# Fitting a nanobody to the helical face of a VapC toxin

The surface this nanobody covers is a group of helices and adjoining loops, hydrophobic in the middle and charged around the rim. It belongs to a type II toxin-antitoxin system VapC family toxin from a Candidatus Diapherotrites archaeon. Every structure and binding outcome described here is computed, and none is measured.

Target: MTCLESDFLIALMHKDAEAVQKFLNLEKGSLPLCITPITAAELFHGAFKSKNPSELEKVESVLSALGFLYFDFLSAKYCGSIMAFLDKAGHIGDLDTLTGAICARYGETLVTKNIKHFSKIKNLKIETW

Starting nanobody: EVQLLESGGGLVQAGDSLRLSCAASGRTSYIYSTGWFRQAPGKEREFVAAINKRSGNTYYADSVKGRFTISRDNAKNTVYLQMNSLKPEDTAIYYCAAESVFISGDPGREENYYYWGQGTQVTVSS

Co-folded model of the target and the binder:
């Protein structure tokens, strides 16, 4: 599968031209699109903060179309290992660490513009937009 | 990809009814709303009706309100346009179109629709 990060999904919802083009290319591929619980929580946070009921409905519609990568026992182990490494190599923020750890645990490619942060995570495949 | 296939077009007389169908296939979970647009000869394509897949909310152009009803059967991935009291002015190619959950907007604006069918002809004779 291909995992979508918050920055990409938010840009799509705002019809950012580069994000739209990347999505159209991804849609032509055969791989299912997926999301982490961390990214899902970030989208819901934005929707509730907006106080606009149509934003919540859009987020729910987006999430219903995506596969869901659950935070399981192995995800926790991966996350702990990555956090320990980043204590020495430089922190990237807890939410980014959790998102990257889940994607790495499942072996899925992460679509994001934040290459600087996510490239610090070993064995994480990254595509930008 | 999402594929849309229209059916149910044909030749009818003024005052008659006709029901169009739009069957979706492929990644149908990507559909946010499905709508109908129509294009008469020599005219620009115009919005007719749309329905949101999840909420069931409907939208109609003023020219068809009260005569046309859009509905959905999500189990069959199919949207219907019931066209009653047809007029010669309703003669057009009718296109099914769908918005993506990822890139959605005003259901009345053609540029928000990324998936399109090939169209079905409706001809209303006087």
């Amino acid at each position: 599968m291909t995992c979508l990060e918050s920055d990409f999904l938010i840009a799509l919802m705002h019809k950012d031209a580069e994000a739209v083009q990347k999505f159209l290319n991804l849609e032509k591929g055969s791989l299912p699109l997926c999301i982490t619980p961390i990214t899902a929580a970030e989208l819901f946070h934005g929707a509730f903060k907006s106080k606009n009921p149509s934003e919540l409905e859009k987020v729910e519609s987006v999430l219903s179309a995506l596969g869901f990568l659950y935070f399981d026992f192995l995800s926790a182990k991966y996350c702990g290992s990555i956090m320990a490494f980043l204590d020495k190599a430089g922190h990237i923020g807890d939410l980014d660490t959790l998102t990257g750890a889940i994607c790495a645990r499942y072996g899925e490619t992460l679509v994001t513009k934040n290459i600087k942060h996510f490239s610090k995570i070993k064995n994480l495949k990254i595509e930008t937009w | 990809e999402v594929q849309l296939l229209e059916s149910g077009g044909g030749l009818v007389q003024a005052g008659d009814s006709l029901r169009l169908s739009c069957a979706a296939s492929g990644r149908t979970s990507y559909i946010y709303s499905t709508g109908w647009f129509r294009q008469a000869p020599g005219k620009e394509r115009e919005f007719v009706a749309a329905i949101n897949k999840r909420s069931g909310n409907t939208y109609y152009a003023d020219s068809v309100k009260g005569r046309f009803t859009i509905s959905r059967d999500n189990a069959k991935n199919t949207v219907y346009l019931q066209m009653n009291s047809l007029k010669p002015e309703d003669t057009a190619i009718y296109y099914c179109a769908a918005e993506s959950v990822f890139i959605s907007g005003d259901p009345g604006r053609e540029e928000n629709y990324y998936y399109w069918g090939q169209g079905t002809q409706v001809t209303v004779s006087s």

Numbering runs sequentially along each chain, with no antibody scheme applied. At the start, the binder's CDR3 lays V101, F102 and I103 across a target patch that includes L9, L12, F23, V62 and L66. From CDR1, Y30 lies against the target's F23, E27 and A65. Each variant is built on the best design so far, which I call the parent sequence.

## 1. Y30W, Y32H and V101Y

The variant carrying Y30W, Y32H and V101Y is predicted to associate far less readily than the parent sequence. Originally, Y32 hydrogen-bonds to the target's E57, and V101, like Y30, rests on its helical surface, at S61 and V62. The variant cannot be placed with confidence, so there are no new contacts to compare. Larger side chains at 30 and 101 may crowd the interface, but no single change can be blamed. The starting sequence stays.

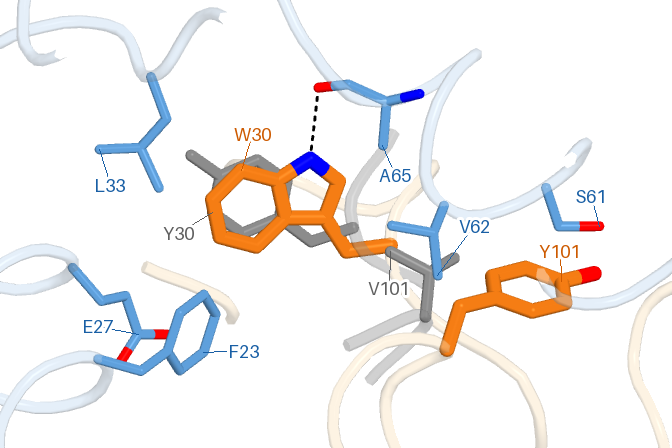
Y30W and V101Y near target F23, E27, S61, V62 and A65, with old side chains gray, new ones orange and target residues blue. Dashes in these pictures mark polar contacts in a single prediction; a bond that most other predictions lack is treated as absent in the text.

## 2. I103L

I103L, in CDR3, leaves predicted binding about as it is. Isoleucine touches the target's L12, K15, V20 and F23. Leucine keeps L12 and F23 and makes a backbone hydrogen bond to K15, while the binder's Y32 loses its bond to E57 and Y114 leaves V20. The site seems to accept either hydrophobic shape, and the parent sequence is unchanged.

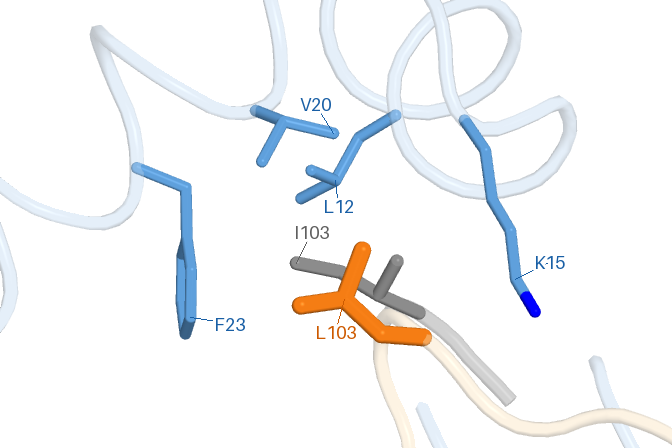
I103L with target L12, K15, V20 and F23.

## 3. Y30F, S55N and I103M

Predicted affinity after Y30F, S55N and I103M stands above that of the parent sequence. F30 keeps the tyrosine's contacts and adds the target's L33, while N55 in CDR2 grazes E57, where serine had no stable partner. M103 lies against L12, K15 and F23, with a backbone hydrogen bond to K15. Next door, binder F102 gains a main-chain bond to M13, although Y114 leaves V20. A better hydrophobic fit is plausible, but the credit cannot be divided here. All three changes go forward.

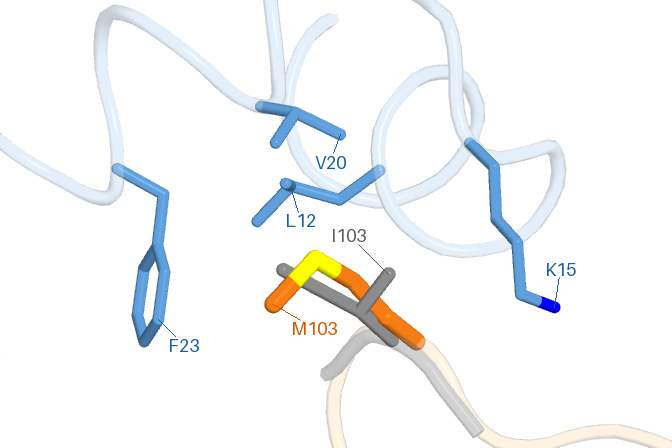
I103M among target L12, K15, V20 and F23.

## 4. M103Q

In silico, the M103Q variant's affinity declines relative to the parent sequence. Glutamine still reaches the target's L12 and K15, but loses F23 and the backbone bond to K15. It is about as long as methionine, so its polar amide is the likely problem in a site that accommodates isoleucine, leucine and methionine. M103 stays.

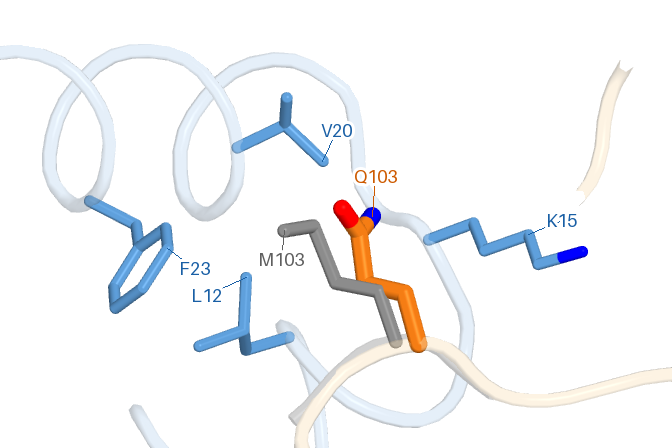
M103Q beside target L12, K15, V20 and F23.

## 5. N55R

N55R keeps predicted affinity essentially unchanged. Arginine settles against the target's E57, which asparagine only brushes, but no salt bridge appears. Bringing an opposite charge near this acidic rim apparently earns little by itself, and N55 is retained.

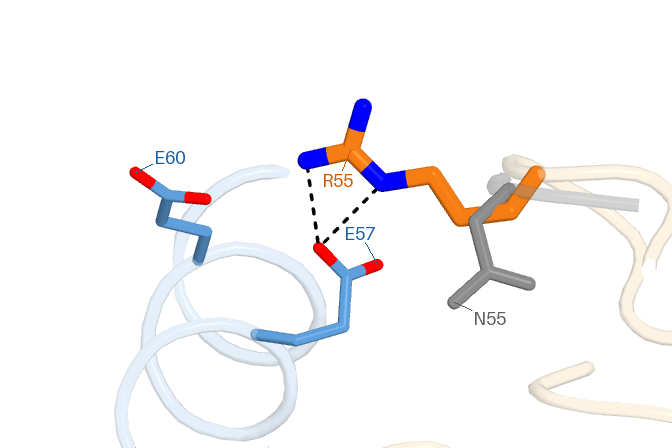
N55R near target E57 and E60.

## 6. R27W, S100D and F102I

Per the model, binding moves downward after R27W, S100D and F102I. W27 trades the arginine's hydrogen bonds to the backbone of target G29 and L31 for contact with L31 and P32. D100 meets F23 more fully than serine does, but puts a negative charge near E27. I102 keeps L9, L12, F23 and V62 while losing L66 and the main-chain bond to M13. Lost hydrogen bonds, charge repulsion and a less well filled patch could each contribute. None of the changes is kept.

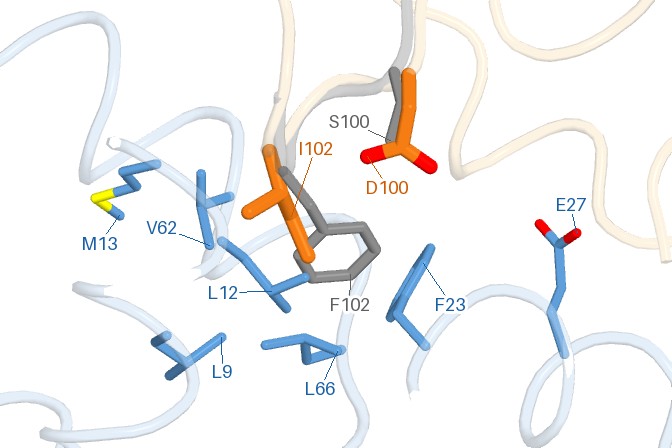
F102I and S100D with target L9, L12, M13, F23, E27, V62 and L66.

## 7. F30L

The F30L variant is expected to associate less readily than the parent sequence. Phenylalanine spans the target's F23, E27, L33 and A65, whereas leucine retains only E27. Hydrophobicity alone seems insufficient, and the reach and flat face of a ring probably matter. F30 stays.

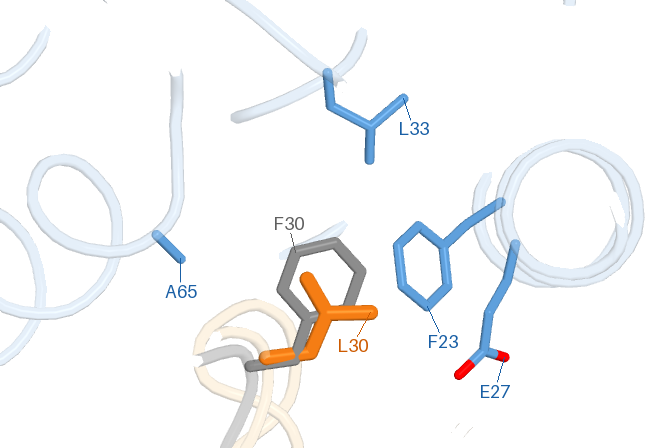
F30L with target F23, E27, L33 and A65.

## 8. R54K, S104P and Y115V

Together, R54K, S104P and Y115V strengthen predicted binding. K54 gives up the arginine's salt bridges to target E57 and E60, and V115 abandons the tyrosine's hydrogen bond and contact with E27. P104 rests against K58 and makes a backbone hydrogen bond to K15, both of which serine only skims, while M103 loses its own bond to K15. The binder's N-terminal E1 now meets K28 and the backbone of E27, despite the like charge.

Proline may steady CDR3, though no change is tested alone. Those salt bridges and the tyrosine's bond are evidently dispensable in this combination, which becomes the parent sequence.

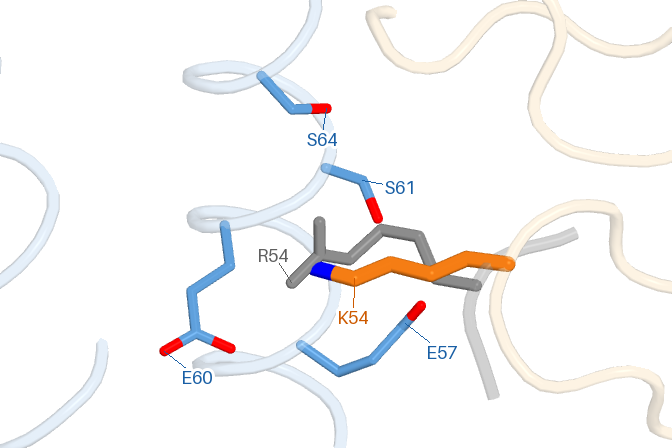
R54K near target E57, E60, S61 and S64.

## 9. F30Y

Computed affinity after F30Y falls below that of the parent sequence. The ring touches the same target residues, F23, E27, L33 and A65, so its own contacts do not explain the drop. Nearby, binder R27 loses hydrogen bonds to the backbone of L26 and E27, which suggests that the hydroxyl shifts how CDR1 sits. Phenylalanine is retained.

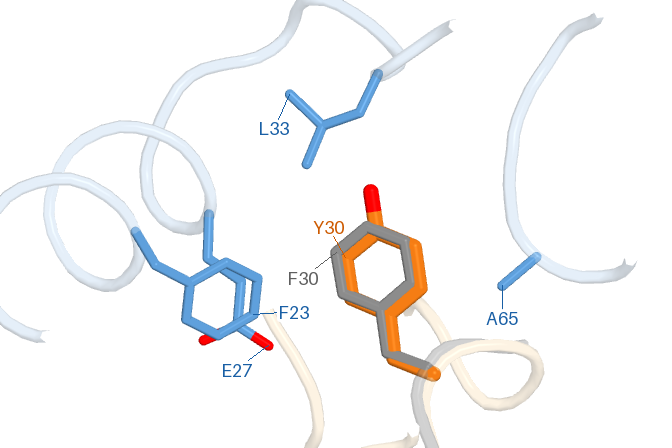
F30Y against target F23, E27, L33 and A65.

## 10. N112K

In silico, the N112K variant binds less well than the parent sequence. Both side chains make only glancing contact with the target's K15, so the contacts offer little explanation. Repulsion between the lysines is a reasonable guess. N112 stays.

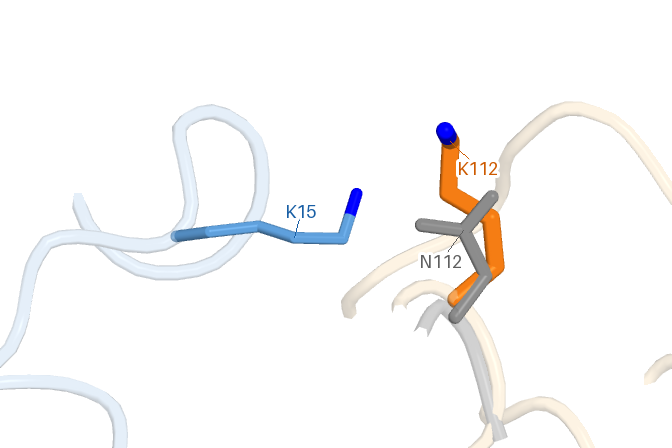
N112K beside target K15.

## 11. F30Y, Y32S and N55S

Combining F30Y, Y32S and N55S lowers predicted affinity. Y30 keeps the ring contacts and this time hydrogen-bonds to the backbone of target L33. S32 loses the tyrosine's bond to E57 and its contacts with E57 and S61, and S55 no longer grazes E57. Since F30Y is unfavorable alone, the cost of shortening residue 32 remains uncertain. The parent sequence stands.

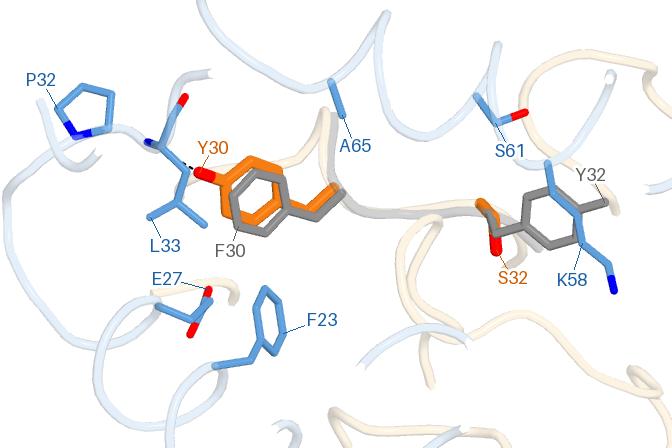
F30Y and Y32S with target F23, E27, L33, K58, S61 and A65.

## 12. S100F

Per the model, binding moves upward with S100F. Serine hardly reaches the target's F23, whereas phenylalanine lies against both F23 and E27. Binder Y114 shifts from those residues onto V20 and L24, and N112 gains a hydrogen bond to K15. The new ring probably fills spare room and lets its neighbors settle. F100 joins the parent sequence.

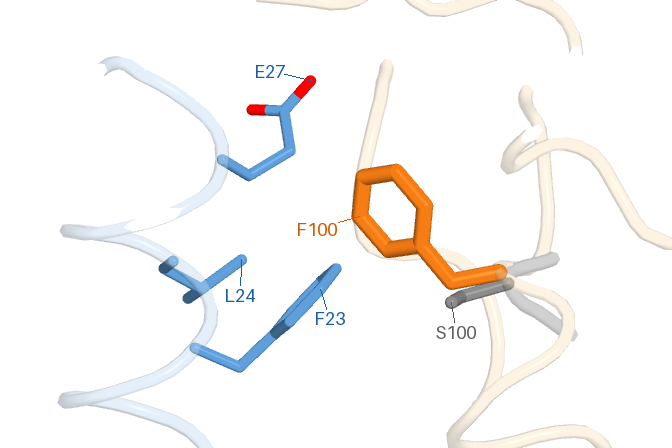
S100F with target F23, L24 and E27.

## 13. P104R, N112A and Y114I

The variant with P104R, N112A and Y114I is predicted to associate less readily than the parent sequence. R104 preserves the proline's contacts with target K15 and K58 and adds a salt bridge to E57, while binder Y32 loses its hold on E57. A112 gives up the hydrogen bond to K15, and I114 only brushes L24, where tyrosine covers V20 and L24. The new salt bridge apparently cannot offset the combined losses, and the changes are dropped.

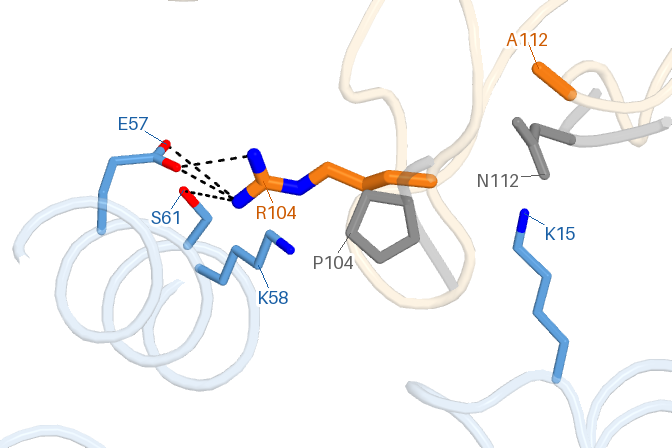
P104R and N112A near target K15, E57, K58 and S61.

## 14. Y114Q

Y114Q greatly weakens predicted binding. Glutamine keeps the target's L24 but loses V20. That contact has come and gone before without such a penalty, so it is unlikely to be the whole story. I suspect the broad ring shields this hydrophobic edge, or supports CDR3, in a way a flexible amide cannot. Y114 stays.

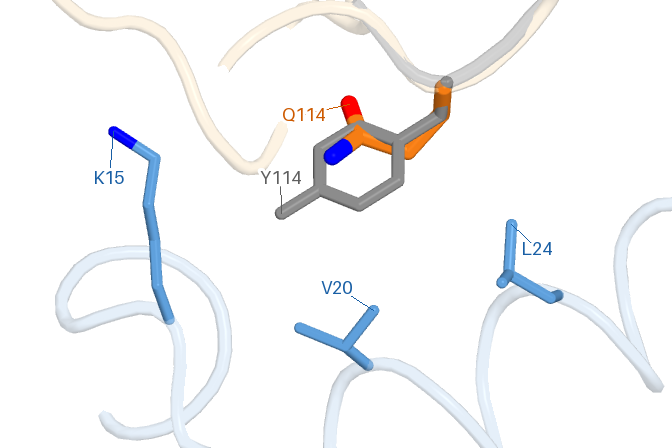
Y114Q with target K15, V20 and L24.

## 15. F100L, P104K and Y114K

Predicted affinity after F100L, P104K and Y114K stands far below that of the parent sequence. L100 only skims the target's F23 and L24, giving up the ring's fuller contact with F23 and E27. K104 keeps K58 but loses the backbone bond to K15, and K114 scarcely reaches V20 and L24. The result fits the loss of aromatic cover, although the individual costs cannot be separated. These changes are discarded.

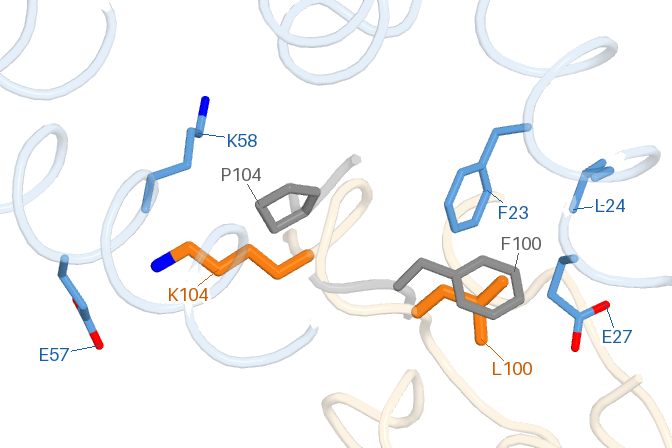
P104K and F100L with target F23, L24, E27, E57 and K58.

## What this target wants

The best design is variant 12, which carries Y30F, R54K, S55N, S100F, I103M, S104P and Y115V. It is predicted to bind far better than the starting nanobody, with a confidently modelled interface.

Final nanobody: EVQLLESGGGLVQAGDSLRLSCAASGRTSFIYSTGWFRQAPGKEREFVAAINKKNGNTYYADSVKGRFTISRDNAKNTVYLQMNSLKPEDTAIYYCAAEFVFMPGDPGREENYYVWGQGTQVTVSS

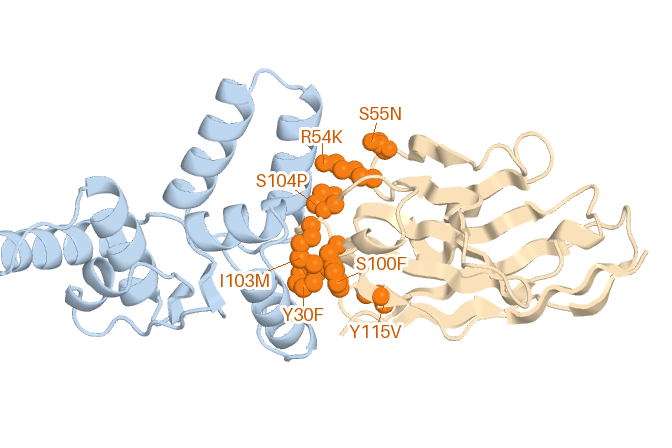
The final complex, with the target pale blue, the binder pale orange and side chains that differ from the start as orange spheres.

The predictions favor surrounding the target's F23 with hydrophobic side chains. Single changes support phenylalanine at binder positions 30 and 100, a nonpolar residue such as methionine at 103, and tyrosine at 114 over V20 and L24. V101 and F102 cover the rest of the patch, though neither is tested alone.

At the rim, the favored design uses hydrogen bonds, from R27 to the target backbone between L26 and L31, from Y32 to E57, and from N112 and the backbone of P104 to K15. Salt bridges to E57 and E60 appear optional. The predictions argue against leucine or tyrosine at 30, glutamine at 103 or 114, and lysine at 112 and, less certainly, against an acidic residue at 100 or enlarging 30 and 101 together.